Q: The target is an ETC complex I subunit from Burkholderiales: MGKYRIAACPRQLPSGQFAAQVSIASGHGSASTDRVMRFHSEFASHDAAARYAVEQGIDWVRASTRPH

The starting antibody Fv, numbered sequentially along each chain, is: VH: QVQLVQSGAEVKKPGSSVKVSCKSSGGSIARYWVSWVRQAPGQGLDWMGGILPDVDIVAYAQKFQGRVTISADIFSNTAYMELNSLTSEDTAVYFCARDRERNLMGTLDVWGQGTTVTVSS VL: QSALTQPPAVSGTPGQRVTISCSGSDSNIGKFNVNWYQQFPGTAPKLLIYSNNKRPSVVPDRFSGSKSGTSASLAISGLQSEDEAEYYCAALDSSLTSIVFGGGTQLTVL

This is the structural model for those sequences.
Amino acid sequence: MGKYRIAACPRQLPSGQFAAQVSIASGHGSASTDRVMRFHSEFASHDAAARYAVEQGIDWVRASTRPH
Amino acid sequence: QVQLVQSGAEVKKPGSSVKVSCKSSGGSIARYWVSWVRQAPGQGLDWMGGILPDVDIVAYAQKFQGRVTISADIFSNTAYMELNSLTSEDTAVYFCARDRERNLMGTLDVWGQGTTVTVSS
Amino acid sequence: QSALTQPPAVSGTPGQRVTISCSGSDSNIGKFNVNWYQQFPGTAPKLLIYSNNKRPSVVPDRFSGSKSGTSASLAISGLQSEDEAEYYCAALDSSLTSIVFGGGTQLTVL
Repeated sequence: MGKYRIAACPRQLPSGQFAAQVSIASGHGSASTDRVMRFHSEFASHDAAARYAVEQGIDWVRASTRPH
Repeated sequence: QVQLVQSGAEVKKPGSSVKVSCKSSGGSIARYWVSWVRQAPGQGLDWMGGILPDVDIVAYAQKFQGRVTISADIFSNTAYMELNSLTSEDTAVYFCARDRERNLMGTLDVWGQGTTVTVSS
Repeated sequence: QSALTQPPAVSGTPGQRVTISCSGSDSNIGKFNVNWYQQFPGTAPKLLIYSNNKRPSVVPDRFSGSKSGTSASLAISGLQSEDEAEYYCAALDSSLTSIVFGGGTQLTVL
């Protein structure tokens, strides 16, 4: 089933640029939790913003599961 | 050179389950998406889902949600796909494929040879 | 039906240029890069074009891809008999959570 689900959700800005944003979900059914991470970085395309956001979300998951 | 080798052909009865393995040699799957794609006879490609093994992130196509389980074992460098509640419409060739780039899904670069699953009574 | 629309068949003669269209939507091609796969009968698909217009080193430069808006195109110049195959376009859909394929195009070389 996997522990996490990840979805890029960039926002289009008035400038026409895209702000990077990612949603990370964990858990199952009614026990599911969502985290939305928003970033200052702006991009010329939706694809570029989405790629950046996914990379940051994966990095967050890795840091959250790393032993000390 | 990365190669993906899948488990052998399967003949299954309706209502049963199948689990297909996909072993990587020549490169780790730990930080790459591994996807499962099926192709019914005479039909097109149908993405089922994928996994990013080291962080256990999964994605499933809505069509297969609830029937498919995708997993991986990093130590054996092997990905798995299990499909439950089989019907004759699940008769297909099942491929695994590893993404071209680390972390990002979308570009299926290395493909397994395919596993034929036949569902008949 | 397929999320991406391709013609079911195209044909050409050796040496000609053929194109294969791929039509999607704002949720897939409008947002994400397009890849193309080539499949010969009885074999696995092979990555032909990625990131809209890039080729793996083993793919001849007579294959090229392009994308405009919610549509993409694969062009094959200098058509050869070994190009006879099924061709699929693909893209991510929504927010990088799924891959969608076109229905496939059978290329026949006459």

A: None of these binders has been made or assayed, so all structures and binding effects are predictions.

Q: The first trial combines VH V58I with VL K31E and T97W. VH Val58 and VL Lys31 form backbone hydrogen bonds with target Tyr4 and Asp47, respectively, while VL Thr97 grazes target Ile6 and Ala7. What happens?

A: The set is computed to be strongly unfavorable, and no reliable binding pose emerges. Tryptophan may crowd the target's strand, or glutamate may repel target Asp47.

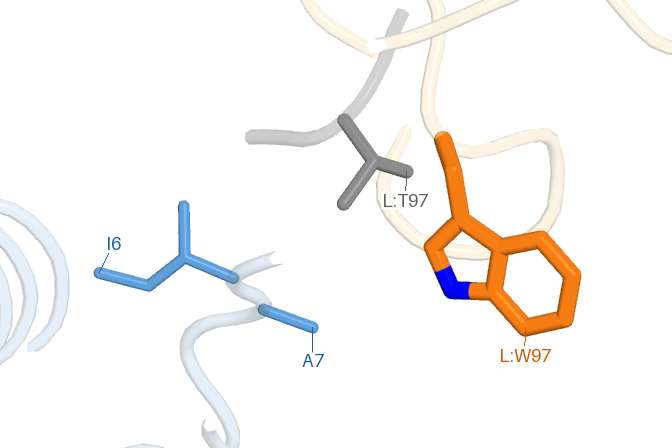
VL T97W near target Ile6 and Ala7, with the old side chain gray, the new one orange and target residues blue. The close-ups each come from a single predicted structure, whose polar contacts are dashed; a bond that most other predictions lack is treated as absent in the text.

Q: VH Leu52 rests against target Ile58, and VL Phe32 against target His46. What about VH L52Y with VL F32D?

A: This pair is also computed to be very unfavorable. The antibody cannot be placed with confidence, so contacts offer no explanation.

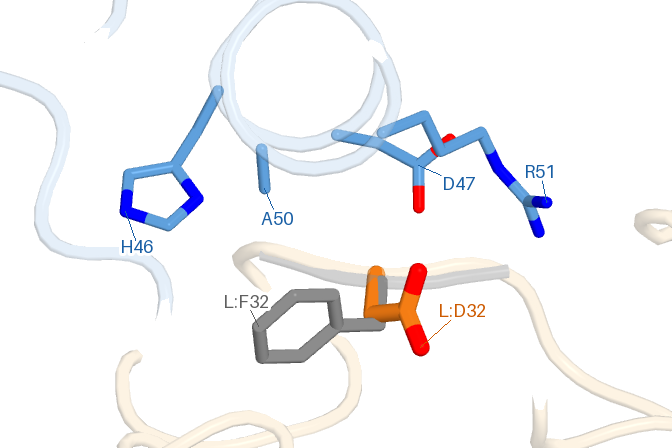
VL F32D with target His46, Asp47, Ala50 and Arg51.

Q: And VH L52D, V58D and L104S? The first two positions touch target Ile58 and Gly2, while VH Leu104 lies against target Arg51, Val54 and Glu55.

A: The computed effect is strongly unfavorable, with no dependable pose. Making three hydrophobic side chains polar probably sacrifices packing.

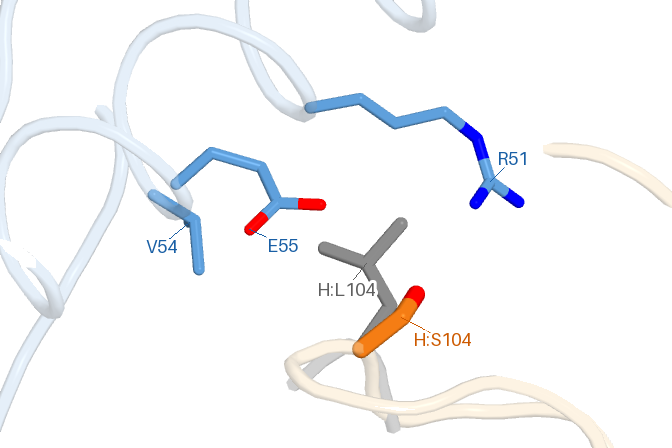
VH L104S with target Arg51, Val54 and Glu55.

Q: VL Ser94 has no steady contact with the target. Does S94A matter?

A: It is computed to be neutral and is not kept. Alanine makes no lasting contact either, which likely explains why.

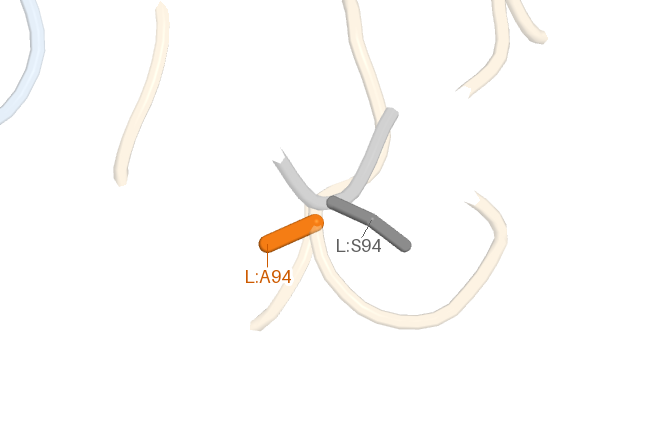
VL S94A, with no target residue near enough to draw.

Q: What about VH L104N with VL T97S, where leucine meets the target's helix and threonine brushes its strand?

A: Together they are computed to be highly unfavorable, leaving the pose uncertain. Polar asparagine may suit target Val54 poorly, though its effect is not isolated.

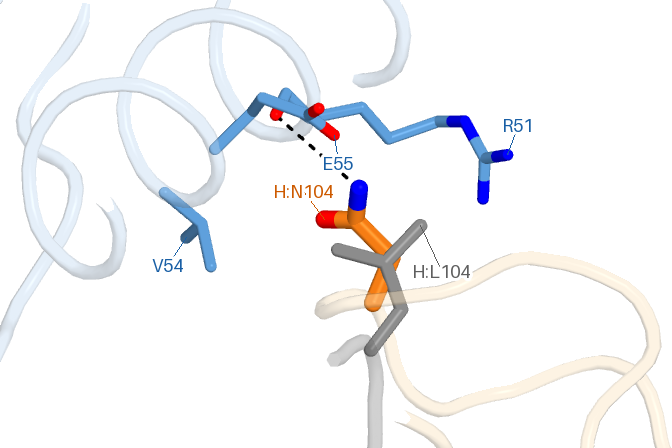
VH L104N with target Arg51, Val54 and Glu55.

Q: VL Asn33 touches target Asp47. How does N33D fare?

A: The computed result is about even, so the baseline stands. The new aspartate sits near the like charge of target Asp47, and the contacts do not explain why that is tolerated.

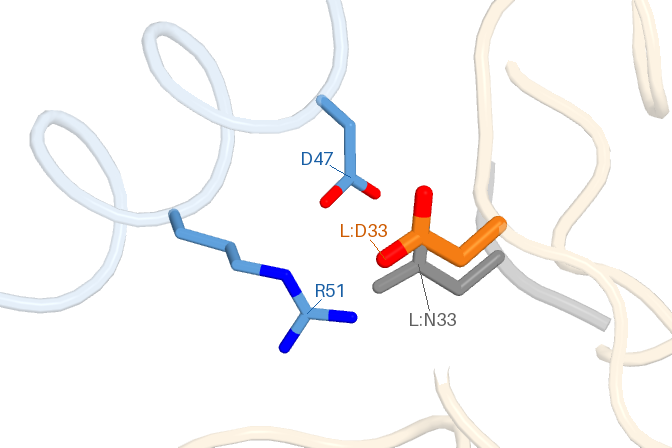
VL N33D with target Asp47 and Arg51.

Q: Next come VH V58T and N103Y with VL K31F. VH Asn103 hydrogen-bonds to target Glu55 and Arg62, while VH Val58 touches target Gly2 and VL Lys31 touches target His46. What results?

A: This trial is computed to be strongly unfavorable and gives no trustworthy pose. Losing the asparagine's hydrogen bonds is one possible cause.

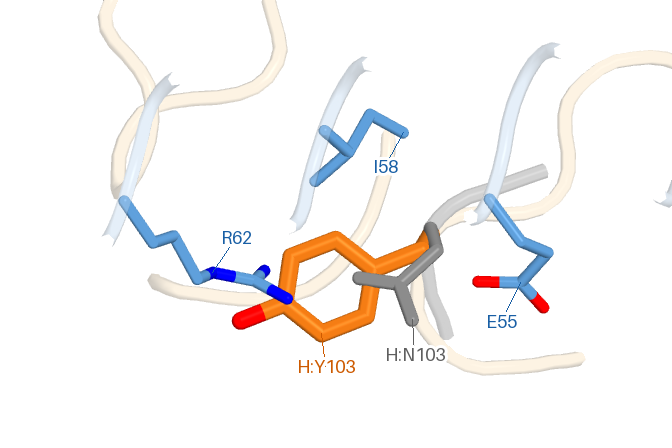
VH N103Y with target Glu55, Ile58 and Arg62.

Q: What about VH V55W and V58Y with VL F32Y? VH Val55 sits against target Val61 and Arg62, and the other two against target Gly2 and His46.

A: They are computed to be very unfavorable, again without a clear pose. Two large aromatics may not fit where the valines sit.

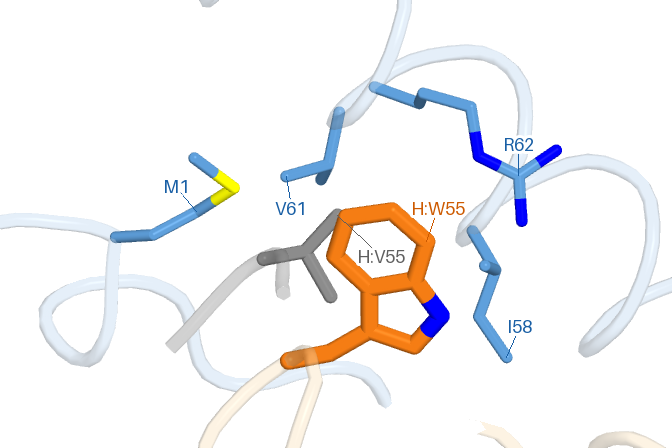
VH V55W with target Met1, Ile58, Val61 and Arg62.

Q: Suppose VH V58T, beside target Gly2 and Tyr4, is paired with VL L96F, where leucine touches target Ala50 and Val54?

A: That is computed to be favorable, and both changes enter the baseline. VH Thr58 retains the packing and backbone bond, while VL Phe96 keeps leucine's contacts and adds target Ala8. The ring may fill the space between helix and strand better, although this trial cannot divide the credit.

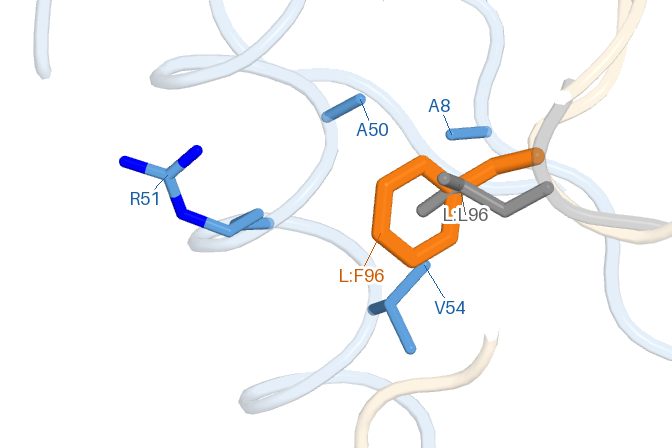
VL L96F with target Ala8, Ala50, Arg51 and Val54.

Q: VL Phe32 now contacts target His46 and Asp47. What does F32L do?

A: It is computed to be strongly favorable and joins the baseline. Leucine keeps only the target Asp47 contact, while VL Ser94 gains a hydrogen bond to target His46 involving the backbone. Removing the ring may let the neighboring loop settle closer.

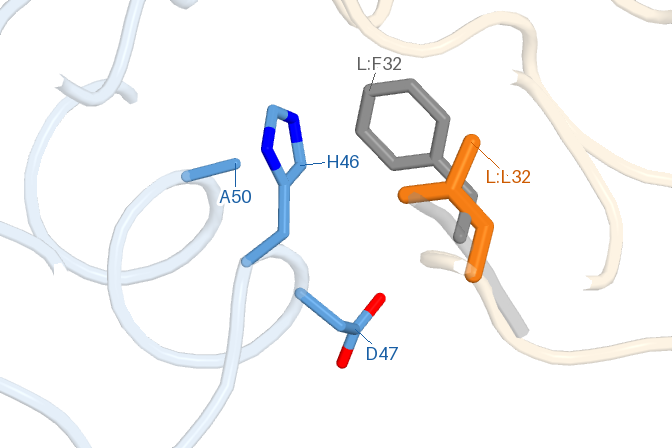
VL F32L with target His46, Asp47 and Ala50.

Q: What if VH L104G accompanies the reversions VL L32F and F96L? VH Leu104 and VL Phe96 both touch target Arg51 and Val54, and VL Leu32 touches target Asp47.

A: The computed outcome is highly unfavorable. VL Phe32 regains target His46, but neither VH Gly104 nor VL Leu96 holds a steady contact. VL Ser94 and Ser95 lose their hydrogen bonds to the target, suggesting that their loop loosens, although VL Asn33 gains one.

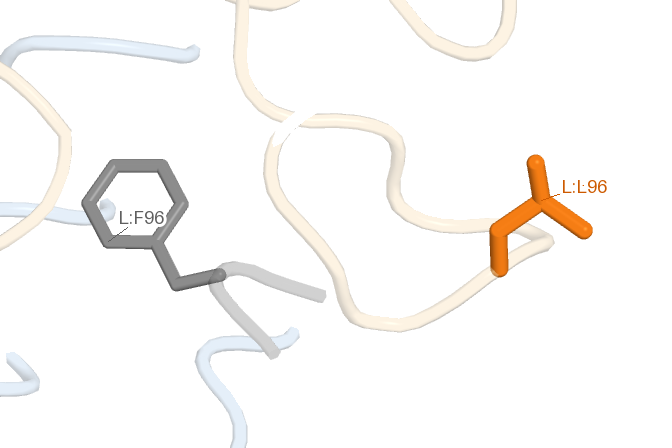
VL F96L, with no target residue near enough to draw.

Q: How about VH V55D and L104F with VL K31S? The valine touches target Val61 and Arg62, the leucine target Arg51, Val54 and Glu55, and the lysine target His46.

A: These are computed to be strongly unfavorable. VH Asp55 forms a salt bridge with target Arg62 but loses target Val61, VH Phe104 loses target Glu55, and VL Ser31 keeps target His46. VH Arg31 also stops packing against target Arg62. The new charge pair apparently cannot repay the lost packing.

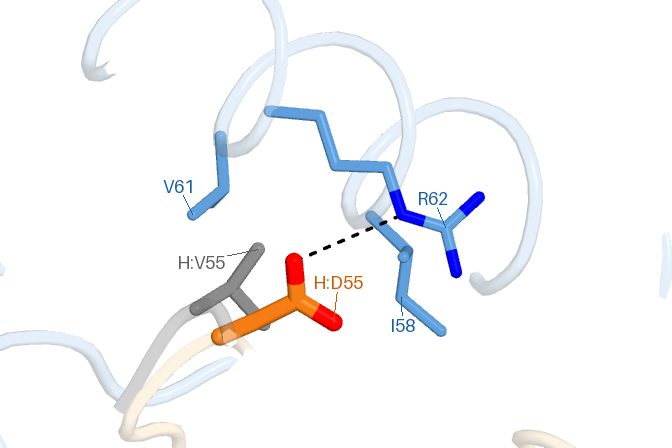
VH V55D with target Ile58, Val61 and Arg62.

Q: And VH W33Y, V55I and L104V? VH Trp33 has no stable contact, while the other two lie along the target's helix as before.

A: The combination is computed to be favorable and becomes the baseline. VH Ile55 adds target Ile58, VH Tyr33 grazes target Ile6, and VH Val104 keeps target Arg51 and Glu55 but loses Val54. VL Phe96 also reaches target Asp47. Isoleucine's extra carbon may improve hydrophobic packing, but no single change can be credited.

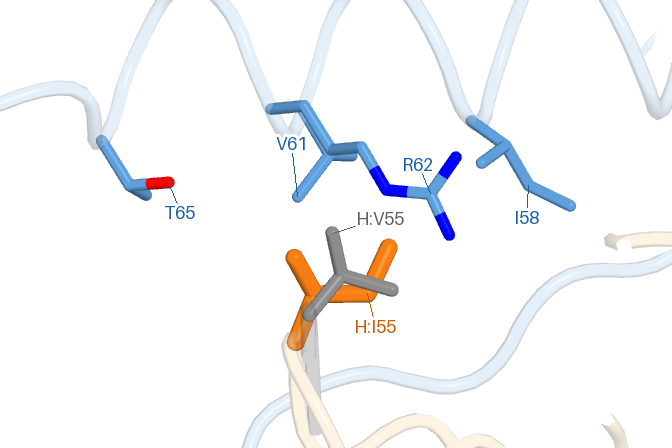
VH V55I with target Ile58, Val61, Arg62 and Thr65.

Q: With those contacts in place, what follows from VH Y33Q and I55P plus VL F96Q?

A: A very unfavorable effect is computed, with no reliable pose. Proline could distort the loop that pairs with the target's strand, and the glutamines remove aromatic surface.

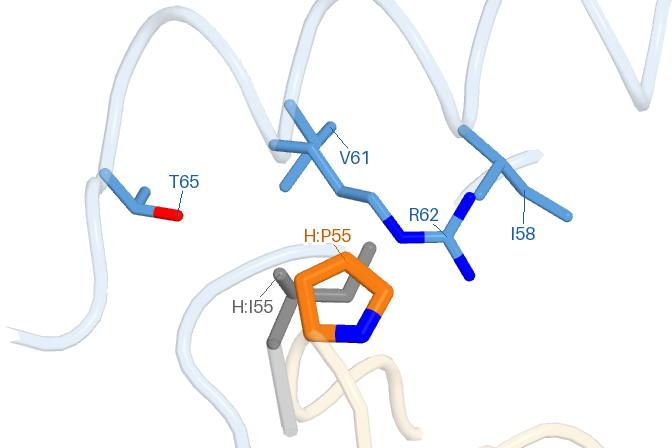
VH I55P with target Ile58, Val61, Arg62 and Thr65.

Q: VH Leu52 and Ile55 share target Ile58, and the latter also touches target Val61 and Arg62. What about VH L52W with I55R?

A: The pair is computed to be strongly unfavorable, and its placement is uncertain. Tryptophan may be too bulky, or arginine may repel target Arg62.

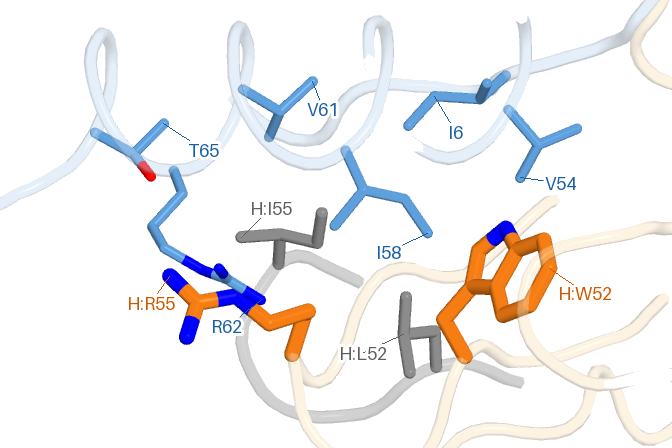
VH I55R and L52W with target Ile6, Val54, Ile58, Val61, Arg62 and Thr65.

Q: VL Leu32 now only brushes target His46 and Asp47, VL Ser94 bonds to that histidine, and VL Thr97 touches target Ala7. How do L32M, S94D and T97L fare?

A: They are computed to be highly unfavorable. VL Met32, Asp94 and Leu97 contact target Asp47, His46 and Ala7, respectively. However, VL Phe96 loses target Ala8 and Asp47, and VH Val104 loses target Arg51, so the cost may lie in disturbed packing nearby.

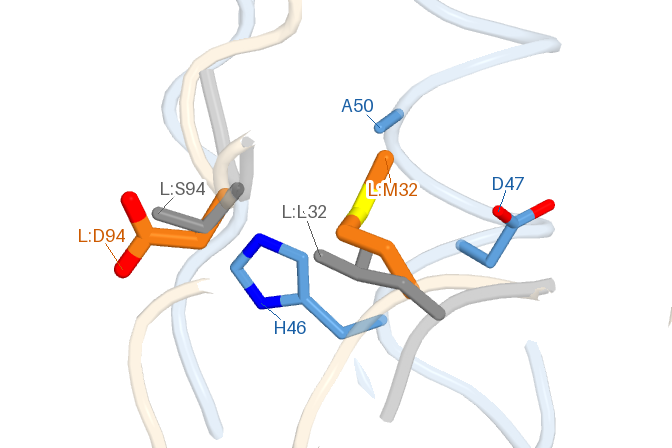
VL S94D and L32M with target His46, Asp47 and Ala50.

Q: VL Phe96 contacts target Ala8, Asp47, Ala50, Arg51 and Val54. What does F96N do alone?

A: It is computed to be strongly unfavorable. Asparagine only skims target Ala8, Ala50 and Val54, and is probably too small and polar for this patch. A new salt bridge from VH Glu101 to target Arg51 does not appear to compensate.

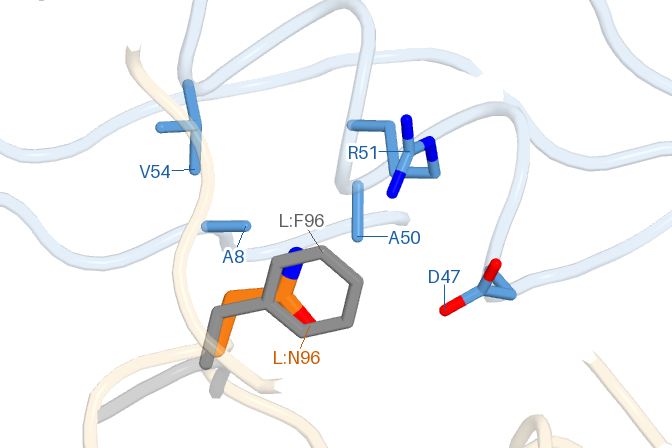
VL F96N with target Ala8, Asp47, Ala50, Arg51 and Val54.

Q: And VL F96R, replacing the same ring?

A: That too is computed to be very unfavorable. Arginine touches target Ala8 and Ala50 and forms a salt bridge with target Asp47, but sits near positive target Arg51. The VH Glu101 bridge appears again, while VH Asn103 loses target Glu55 and Ile58. Charge seems a poor substitute for the ring's packing.

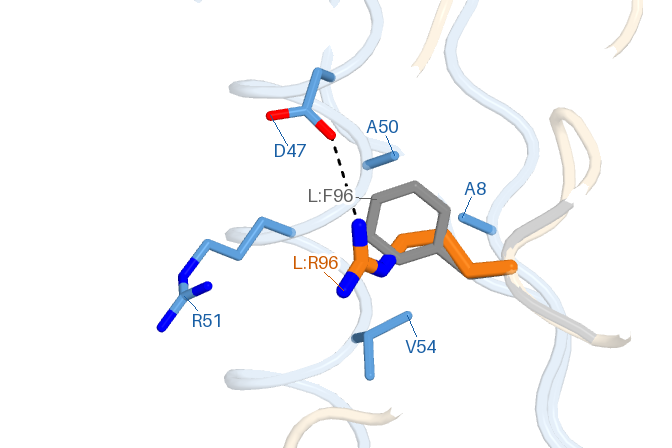
VL F96R with target Ala8, Asp47, Ala50, Arg51 and Val54.

Q: Which design comes out best overall?

A: The one carrying VH W33Y, V55I, V58T and L104V with VL F32L and L96F, which is computed to be far more favorable than the start: VH: QVQLVQSGAEVKKPGSSVKVSCKSSGGSIARYYVSWVRQAPGQGLDWMGGILPDIDITAYAQKFQGRVTISADIFSNTAYMELNSLTSEDTAVYFCARDRERNVMGTLDVWGQGTTVTVSS VL: QSALTQPPAVSGTPGQRVTISCSGSDSNIGKLNVNWYQQFPGTAPKLLIYSNNKRPSVVPDRFSGSKSGTSASLAISGLQSEDEAEYYCAALDSSFTSIVFGGGTQLTVL

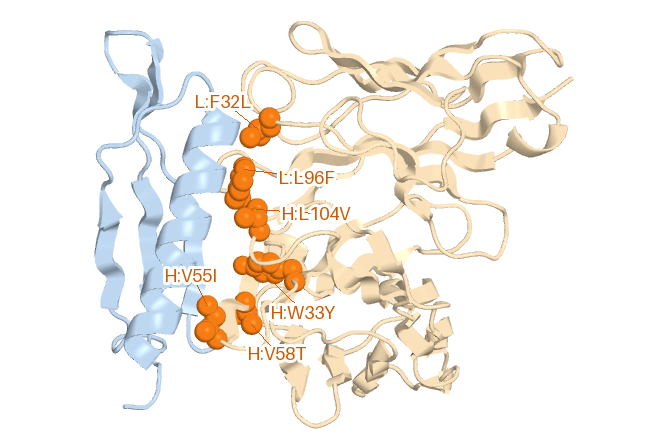
The final complex, with the target pale blue, the binder pale orange and side chains that differ from the start as orange spheres.

Q: What does this target want from a binder?

A: The predictions favor well-fitted hydrophobic side chains along its helix. The clearest case is phenylalanine at VL 96, against target Ala8, Ala50 and Val54. Aliphatic VH Leu52, Ile55 and Val104 extend that packing, though their support comes from combined changes. At VL 32, leucine is favored over phenylalanine.

Polar contacts frame this modelled core. VH Asp56 and Thr58 pair with the target's backbone around Tyr4, and VL Ser95 does so at target Ala8. VH Asp54 forms a salt bridge with target Arg62, VH Asn103 bonds to target Glu55 and Arg62, and VL Lys31, Asn33 and Ser94 hold the target's His46 and Asp47 region.

The predictions disfavor polar or charged residues at VL 96. Less certainly, they disfavor large aromatics or charges at VH 52, 55 and 58, and glycine, polar residues or phenylalanine at VH 104. Every variant that trades packing for a new salt bridge is predicted to bind worse.